Changing an antibody Fv against a Paraburkholderia pilus assembly protein

The target, a Paraburkholderia pilus assembly protein or possibly one domain of it: MPAATELGHTFELQAGLSLEQQLQSWAHDAGWTLTWNLTDDWVVPGNKSYGTDFAQAAQQVIEQAANNGADIRADLYSGNRSLVVHQAGAVR

The starting antibody Fv: VH: EVQLVESGGGLVQPKGSLKLSCAASGFTFSDYDMNWVRQAPGKGLEWVARIRSKSNNYVTYYADSVKDRFTISRDDSQSMLYLQMNNLKTEDTAMYYCVRTHKGYWGQGTSVTVSS VL: DIQMTQSPASLSASVGETVTITCRASGNSDLFVAWFQQKQGKSPQLLVYNGNKLADGVPSRFSGSGSGTQYSLKINSLQPEDFGSYYCQHNLGDPHTFGGGTKLEIK

Here is the predicted structure of the unmutated complex.
């Protein structure tokens, strides 16, 4: 019988901690490079789970911050396992 | 400077139609999600619709109160956002705002009155 | 289907006082709540986003806080120009919700 469906390692944000530091830790654990191309950072206000895929989880986090008012986006480079967070209007 | 300028509001009878426009300038329009938010006279803010950016395949979302009657669309080449409003009801009477959520830019609004 | 319950609906306070406006999400909410100010006859303006970040040009007497389902906007040392309506908003995605608003009147 094949291995049971992994109830995977879930990427979770912890309240009271830096958003950047947590996303960097997620990236490290997942074997991705996260480039934080901003001078700004945010303190996470509440615990929240985002699932088991780093790229999808990190993009969802950045999209939630952007929809709240930040002028940021995340660009995904799957071939290099790289995610870049930067100002939304910035040229890469 | 970012500017959002709505137009196309007016007086319309129930079951009528109206198309709102929002002219955007001062930013690369295709990079941003855009929204319509309305405010009935003397009432609070109510989100109406959202259209995602080009990189998110222009996916659309609607409030339940307007679903199947309103259509949000955009023309990135002209930096225009639209709201087609069909089968209008008196409860659709409101000031309609064009909104870019990134940095919280709002237009001045365009007024829609649905009355017989 | 998340609703934002904002309180109080109206508030009177004197210049120099500190006021707090609250929003409660009806379920496990998205990551952040934003706060908007609307002066009479004007469009809403973003005040606070992503927890406690101030929008451009917003004075430091404004601050946001919260955890879980409870969120607050605090205005320290209230000024005459602060009167108007205040709205919280949870996520402009799907679903979008605004709180019912708080009308702040200066005594």
């Amino acid at each position: 019988m094949p291995a049971a469906t992994e109830l995977g390692h879930t990427f979770e944000l912890q309240a009271g901690l830096s958003l950047e530091q947590q996303l960097q830790s997620w990236a490290h654990d997942a074997g991705w490079t996260l480039t934080w191309n901003l001078t700004d950072d945010w303190v996470v206000p509440g615990n929240k789970s985002y699932g088991t895929d780093f790229a999808q989880a990190a993009q969802q986090v950045i999209e939630q911050a952007a929809n709240n008012g930040a002028d940021i986006r995340a660009d995904l480079y799957s071939g290099n396992r790289s995610l870049v967070v930067h100002q939304a209007g910035a040229v890469r | 400077e970012v500017q959002l300028v709505e137009s196309g509001g007016g007086l319309v009878q129930p079951k009528g139609s109206l198309k709102l426009s929002c002219a955007a300038s001062g930013f690369t329009f295709s990079d941003y999600d855009m929204n319509w938010v309305r405010q009935a006279p003397g009432k609070g803010l109510e989100w109406v619709a959202r259209i995602r950016s080009k990189s998110n395949n222009y996916v659309t979302y609607y409030a339940d109160s307007v679903k199947d009657r309103f259509t949000i669309s955009r023309d990135d080449s002209q930096s225009m956002l639209y709201l087609q409003m069909n089968n209008l009801k008196t409860e659709d009477t409101a000031m309609y705002y064009c909104v870019r959520t990134h940095k919280g830019y709002w237009g001045q609004g365009t007024s829609v009155t649905v009355s017989s | 289907d998340i609703q934002m319950t904002q309180s109080p609906a109206s508030l009177s306070a004197s210049v120099g006082e500190t006021v707090t406006i609250t929003c409660r999400a009806s379920g496990n909410s998205d990551l952040f709540v934003a706060w908007f100010q609307q002066k009479q006859g004007k469009s809403p303006q973003l005040l606070v986003y992503n927890g406690n970040k101030l929008a451009d040009g917003v004075p430091s007497r404004f601050s946001g806080s919260g955890s879980g389902t409870q969120y607050s906007l605090k205005i320290n040392s209230l000024q005459p120009e602060d009167f108007g309506s205040y709205y919280c908003q949870h996520n402009l995605g799907d679903p979008h919700t605004f709180g019912g608003g708080t009308k702040l009147e200066i005594k």

The site centres on a target helix, Glu63 to Asn68, and the loop after it, Gly69 to Asp71. The target's Asp40 to Lys48 stretch, Arg73 and C-terminal tail also take part. Numbering is sequential along each chain. Antibody residues are marked heavy-chain or light-chain, and unmarked residues are the target's.

The structures and binding outcomes here are all predictions, with no measured affinities behind them. Each design is made from and compared with the baseline, the best design so far.

1. Q: Heavy-chain Arg52 forms a salt bridge with Glu63. What does R52D do? A: Predicted affinity decreases, and no reliable binding pose emerges. The change probably replaces attraction to Glu63 with repulsion.

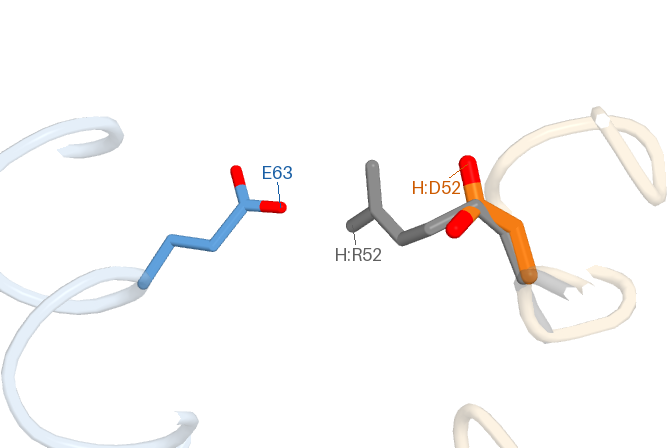
Heavy-chain R52D is overlaid on the baseline pose near Glu63, with the old side chain gray, the new one orange and the target blue. Only one of the repeated predictions is pictured each time, with dashes for its possible hydrogen bonds; a bond that most other predictions lack is treated as absent in the text.

2. Q: Heavy-chain Arg50 grazes Asn67, heavy-chain Arg52 pairs with Glu63, and light-chain Gly93 has no lasting contact. What follows from heavy-chain R50L and R52K with light-chain G93E? A: Predicted affinity decreases, and the pose is uncertain. Lysine keeps the charge but may lack arginine's reach, although either of the other changes could be responsible.

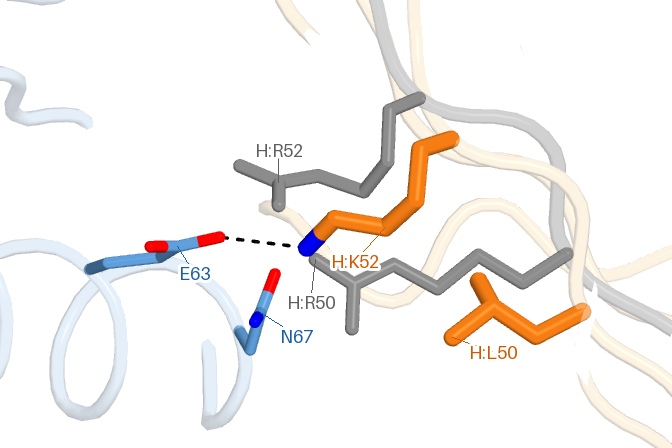
Heavy-chain R52K and R50L appear with target Glu63 and Asn67.

3. Q: Heavy-chain His102 rests against Ala66 and Asp71. How does H102L fare? A: It decreases predicted affinity, leaving no dependable model of the complex. A branched, nonpolar side chain may fit poorly beside the charged Asp71.

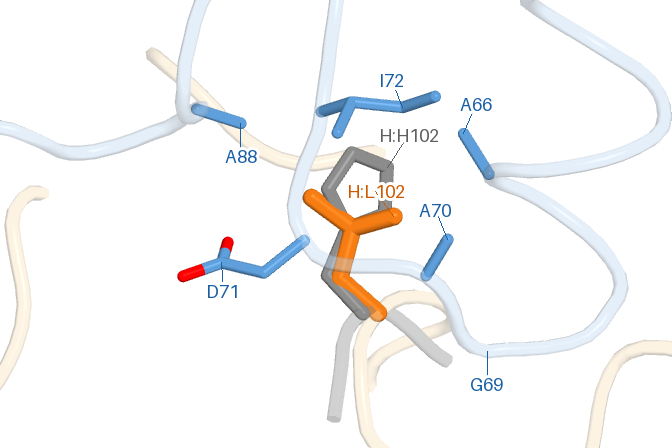
Heavy-chain H102L appears with target Ala66, Gly69 to Ile72 and Ala88.

4. Q: Heavy-chain Tyr32 touches Ala88 and hydrogen-bonds to Asp71 and the Gly89 backbone. Heavy-chain His102 meets Ala66 and Asp71, and light-chain Leu31 meets Leu13 and Gln64. What follows from heavy-chain Y32L and H102G with light-chain L31G? A: Predicted affinity increases, and this becomes the baseline. Heavy-chain Leu32 still touches Ala88, heavy-chain Gly102 hydrogen-bonds backbone to backbone with Ala66, and light-chain Gly31 skims Pro45 and Gly46. Heavy-chain Phe27 and Thr28 gain contacts with the target's tail. Smaller side chains may allow a closer approach, but no single change can be credited.

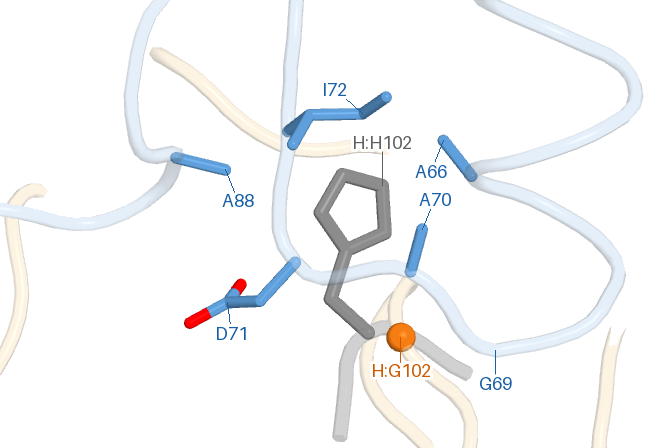
Heavy-chain H102G appears with target Ala66, Gly69 to Ile72 and Ala88.

5. Q: Heavy-chain Thr28 hydrogen-bonds to the backbone of Gly89, Ala90 and Arg92. What does T28W do? A: Predicted affinity decreases sharply, and the antibody cannot be placed reliably. Tryptophan lacks threonine's hydroxyl and is probably too bulky to lie along the tail.

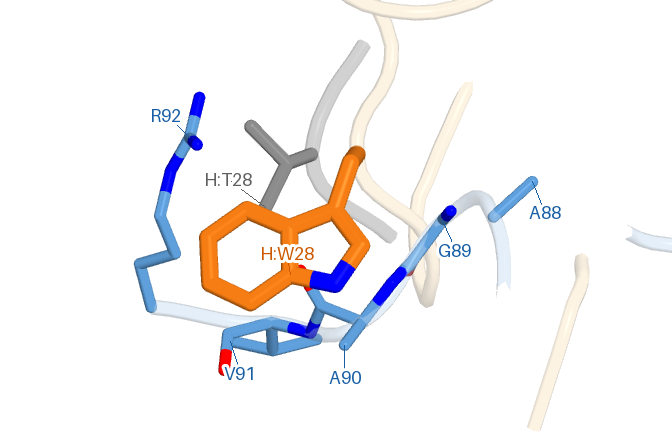
Heavy-chain T28W is overlaid on the baseline pose beside target Ala88 to Arg92.

6. Q: Light-chain Leu92 only brushes Lys48. How does L92D fare? A: Predicted affinity increases, so the change joins the baseline. The aspartate lies against Gln64, and the light-chain Asn91 backbone gains a hydrogen bond to Asn68, while contacts with Pro45, Gly46 and Arg92 are lost. A negative charge near Lys48 may help, though the new residue forms no salt bridge in this model.

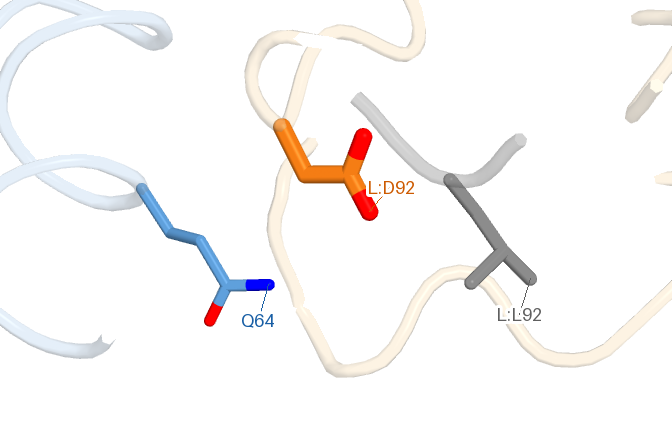
Light-chain L92D appears with target Gln64, the old binder overlaid on the new pose.

7. Q: Light-chain Gly93 now grazes Asn67. What happens with G93D? A: The change decreases predicted affinity. The aspartate finds no steady partner, light-chain Asp92 leaves Gln64, and heavy-chain Thr101 leaves Asn67. The loop may need glycine's flexibility, or may tolerate adjacent acids poorly.

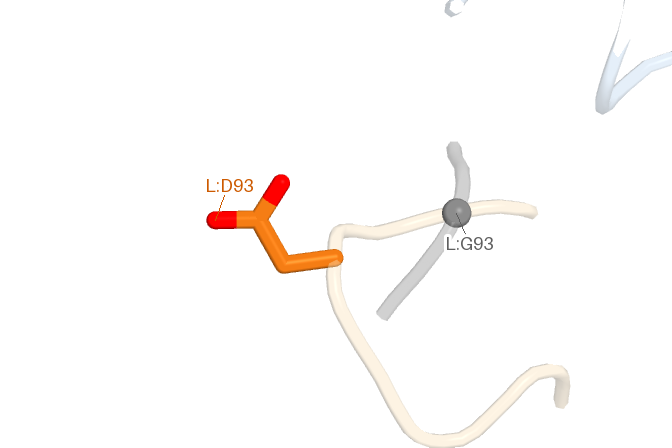
Light-chain G93D appears with the old binder overlaid on the new pose and no target residue near enough to draw.

8. Q: Heavy-chain Asn56 brushes Glu63, while heavy-chain Gly102 and light-chain Asn52 hydrogen-bond to the backbones of Ala66 and Val43, respectively. What comes of heavy-chain N56S and G102L with light-chain N52L? A: There is a large decrease in predicted affinity, with no trustworthy pose. Design 3 makes heavy-chain Leu102 a suspect, but light-chain Leu52 also lacks a side chain able to hydrogen-bond.

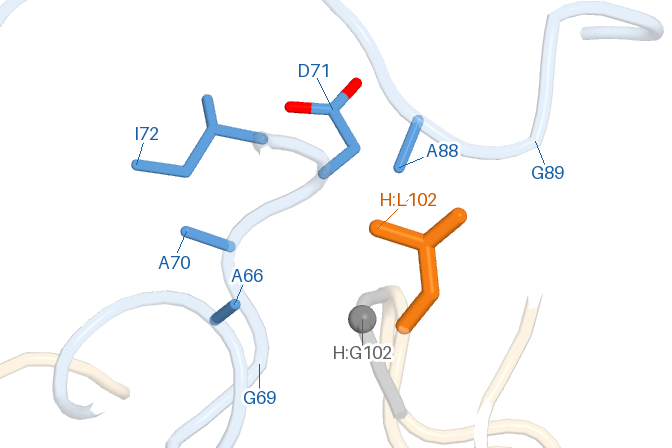
Heavy-chain G102L appears with target Ala66, Gly69 to Ile72, Ala88 and Gly89.

9. Q: Heavy-chain Arg50 hydrogen-bonds to Asn67, and heavy-chain Arg100 forms a salt bridge with Asp71. Heavy-chain Lys103 touches Asp71 and bonds backbone to backbone with Gly69. What do R50A, R100I and K103A do together? A: Predicted affinity decreases steeply, and the pose is unresolved. Removing positive charge around Asp71 is a plausible cause, though the changes are not tested separately.

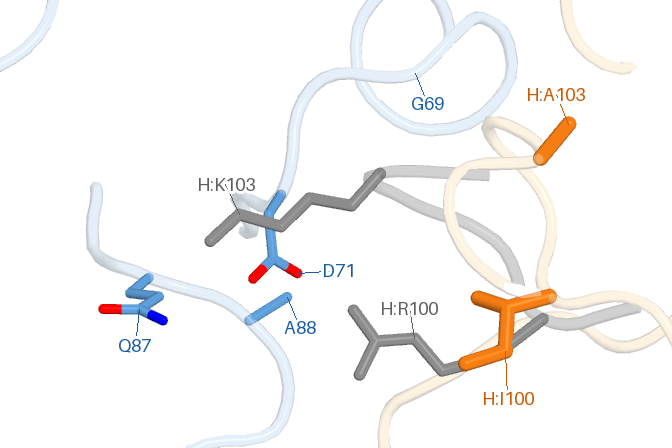
Heavy-chain K103A and R100I are overlaid on the baseline pose near target Gly69, Asp71, Gln87 and Ala88.

10. Q: Heavy-chain Asp33 skims Asn67, while heavy-chain Arg52 and Arg100 pair with the target's Glu63 and Asp71. How do D33E, R52Y and R100K fare? A: They greatly decrease predicted affinity. The lysine keeps the salt bridge to Asp71, but the glutamate and tyrosine only graze Asn67. Losing the Glu63 pairing is the likeliest cause, in line with design 1.

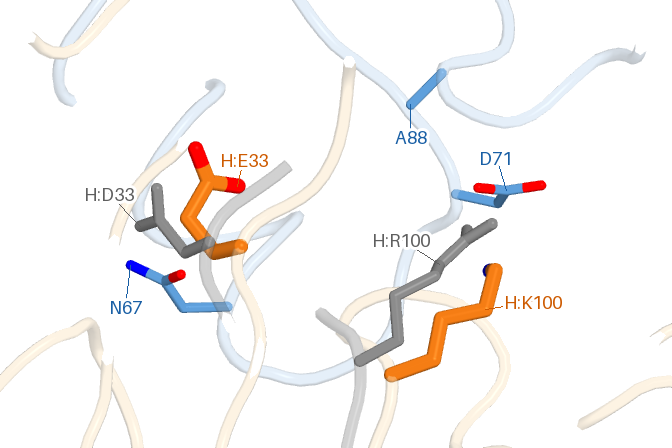
Heavy-chain R100K and D33E appear with target Asn67, Asp71 and Ala88.

11. Q: Heavy-chain Asn56 makes marginal contact with Glu63. What does N56D do? A: Predicted affinity decreases. The new carboxylate sits close to that of Glu63, and since the side chain's shape hardly changes, repulsion is the likely reason.

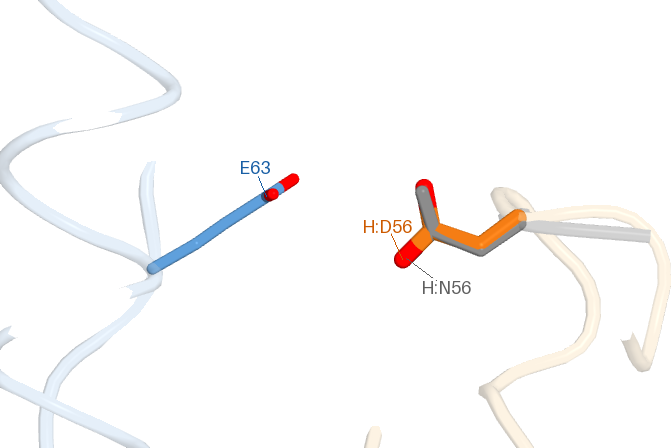
Heavy-chain N56D appears with target Glu63.

12. Q: Heavy-chain Phe27 rests on Gly89, heavy-chain Asp31 forms a salt bridge with Arg73, and light-chain Asp30 does so with Lys48. What follows from heavy-chain F27A and D31L with light-chain D30Q? A: Predicted affinity decreases sharply, with no convincing complex. Neutralizing the acids probably leaves Arg73 and Lys48 less well paired, and the missing ring may add to the cost.

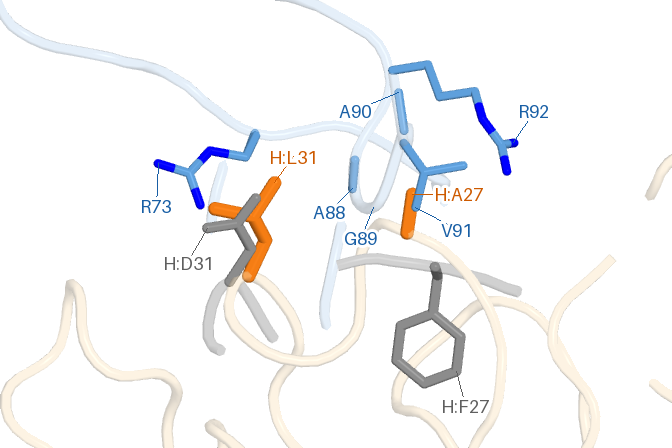
Heavy-chain D31L and F27A are overlaid on the baseline pose near target Arg73 and Ala88 to Arg92.

13. Q: Heavy-chain Gly26 brushes Gly89 and Val91, and light-chain Val33 brushes Asn68. Light-chain Tyr49, a framework residue, hydrogen-bonds to Trp42 and lies against it and Asn68 to Ala70. What comes of heavy-chain G26E with light-chain V33A and Y49Q? A: Predicted affinity is about unchanged, and the baseline stays. The glutamate and alanine hardly touch the target. The glutamine covers less surface but hydrogen-bonds to Trp42 and the Gly69 backbone. Heavy-chain Lys103 loses contacts while others form at the target's tail, so gains and losses may cancel.

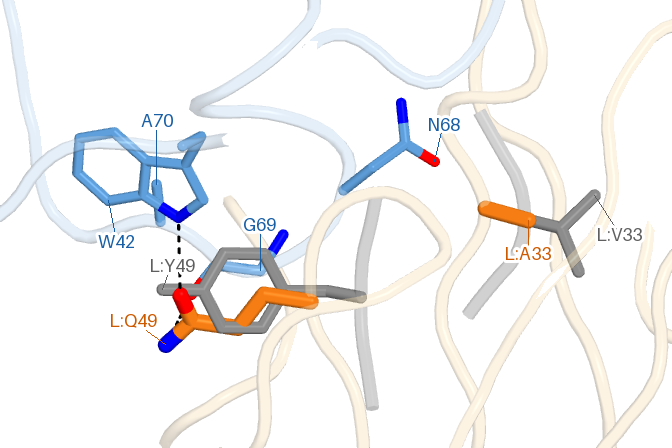
Light-chain Y49Q and V33A appear with target Trp42 and Asn68 to Ala70.

14. Q: Heavy-chain Thr101 sits against Ala66 and Asn67, heavy-chain Lys103 meets Gly69 and Asp71, and light-chain Asn91 hydrogen-bonds with Asn67 and Asn68. How do heavy-chain T101G and K103F fare with light-chain N91S? A: A large decrease in predicted affinity follows, without a reliable pose. Together the changes probably disturb the fit around the end of the helix.

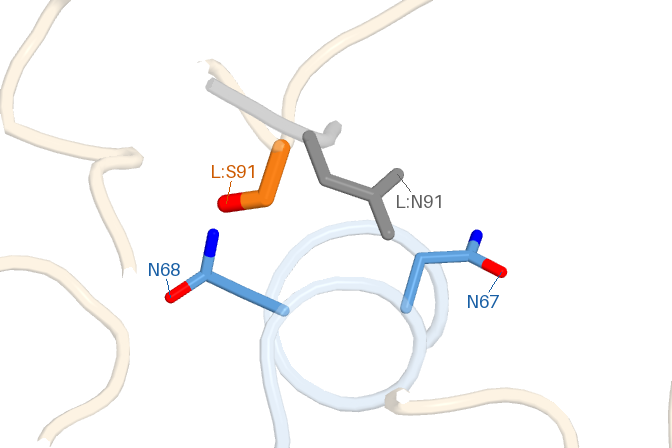
Light-chain N91S is overlaid on the baseline pose beside target Asn67 and Asn68.

15. Q: Heavy-chain Gly102 bonds to the Ala66 backbone, light-chain Asn91 engages Asn67 and Asn68, and light-chain Asp92 touches Gln64. What happens with heavy-chain G102P plus light-chain N91I and D92S? A: Predicted affinity decreases greatly, and the placement is uncertain. Proline has no backbone NH and isoleucine no polar side chain, so lost hydrogen bonds are a possible cause.

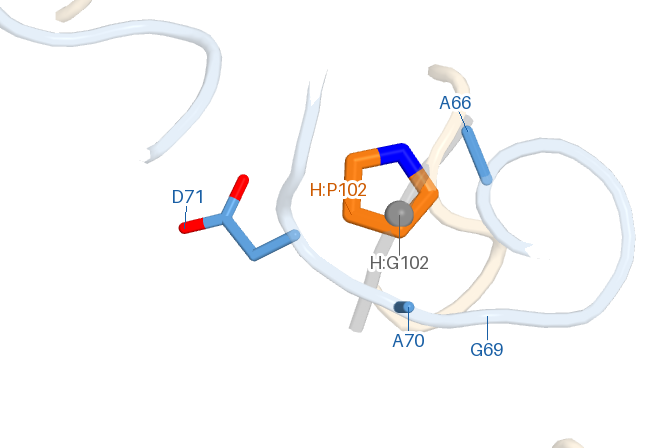
Heavy-chain G102P appears with target Ala66 and Gly69 to Asp71.

16. Q: Light-chain Phe32 lies against Gln64 and Asn68, and its backbone hydrogen-bonds to Asn68. What does F32T do? A: It sharply decreases predicted affinity, and no clear pose remains. Threonine is probably too small to cover the helix as the ring does.

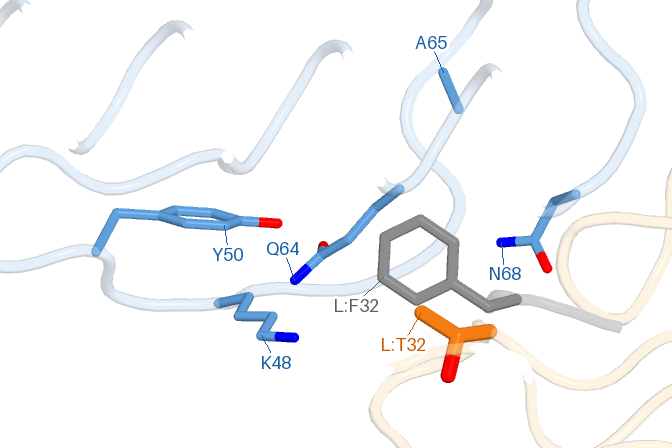
Light-chain F32T appears with target Lys48, Tyr50, Gln64, Ala65 and Asn68.

17. Q: Light-chain Asn50 touches Ala65, and its backbone hydrogen-bonds to Asn68. What does N50L do? A: Predicted affinity increases, and the change is carried forward. Leucine keeps the backbone bond and nestles against Trp42, Ala65 and Asn68, while contacts with Pro45, Gly46 and Arg92 return elsewhere. The nonpolar patch formed by Trp42 and Ala65 seems to prefer a hydrophobic partner.

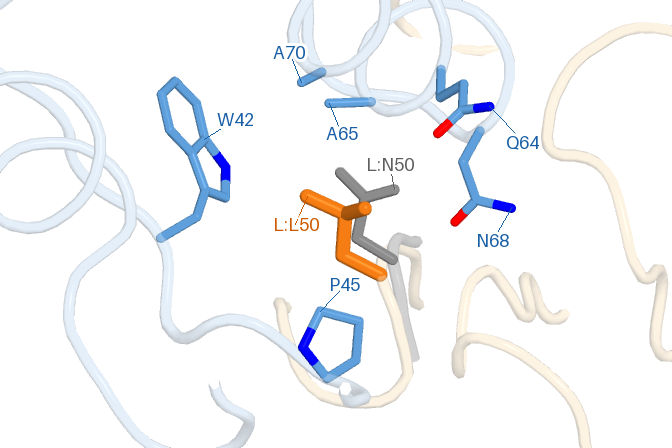
Light-chain N50L appears with target Trp42, Pro45, Gln64, Ala65, Asn68 and Ala70.

18. Q: Light-chain Tyr49 still hydrogen-bonds to Trp42 and covers it and Asn68 to Ala70. How does Y49R fare? A: Predicted affinity decreases. Arginine gains a salt bridge with Asp40 and still touches Gly69 and Ala70, but leaves Trp42 and Asn68. Light-chain Asp92 also loses a salt bridge that it makes with Lys48 in the baseline. The Trp42 hydrogen bond, which glutamine keeps in design 13, may matter more than the new charge pair.

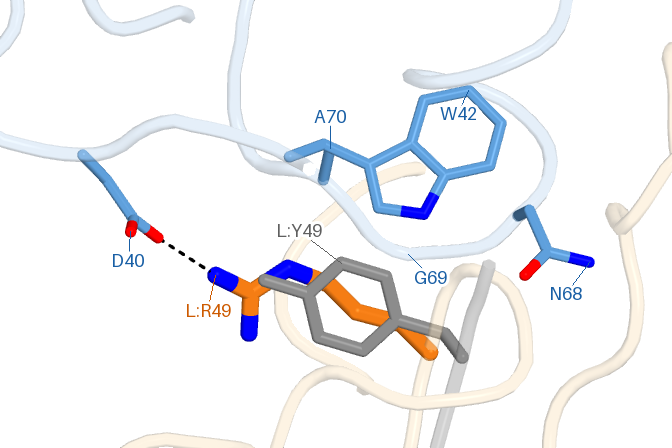
Light-chain Y49R appears with target Asp40, Trp42 and Asn68 to Ala70.

The best overall is design 17, which carries heavy-chain Y32L and H102G with light-chain L31G, N50L and L92D. Its predicted affinity is far above that of the start, and its interface is modelled with confidence.

Its sequence: VH: EVQLVESGGGLVQPKGSLKLSCAASGFTFSDLDMNWVRQAPGKGLEWVARIRSKSNNYVTYYADSVKDRFTISRDDSQSMLYLQMNNLKTEDTAMYYCVRTGKGYWGQGTSVTVSS VL: DIQMTQSPASLSASVGETVTITCRASGNSDGFVAWFQQKQGKSPQLLVYLGNKLADGVPSRFSGSGSGTQYSLKINSLQPEDFGSYYCQHNDGDPHTFGGGTKLEIK

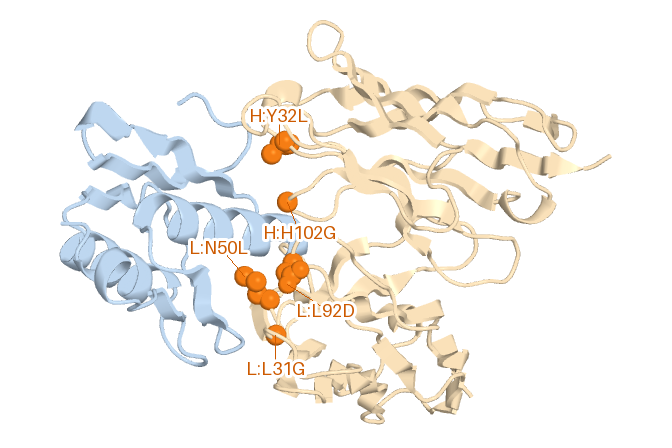
The whole final complex shows the target in pale blue, the antibody in pale orange and the side chains that differ from the start as orange spheres.

Against this target, the predictions favor a close fit around the helix. That means an aromatic ring at light-chain 32 and a hydrophobic leucine at light-chain 50, each supported by a single change. Glycine at heavy-chain 102, threonine at heavy-chain 101 and asparagine at light-chain 91 also appear to suit the helix, though their evidence comes from combined changes.

Around that centre, the predictions favor complementary charges: heavy-chain Arg52 for Glu63, light-chain Asp92 near Lys48 and, less certainly, a base at heavy-chain 100 for Asp71 and acids at heavy-chain 31 and light-chain 30 for the target's basic residues. A small polar side chain suits heavy-chain 28, and a hydrogen-bond partner for Trp42 seems to suit light-chain 49.

The predictions argue against acids at heavy-chain 52 or 56, both near Glu63, and at light-chain 93. They also disfavor leucine and probably proline at heavy-chain 102, a bulky ring at heavy-chain 28, a small residue at light-chain 32 and arginine at light-chain 49.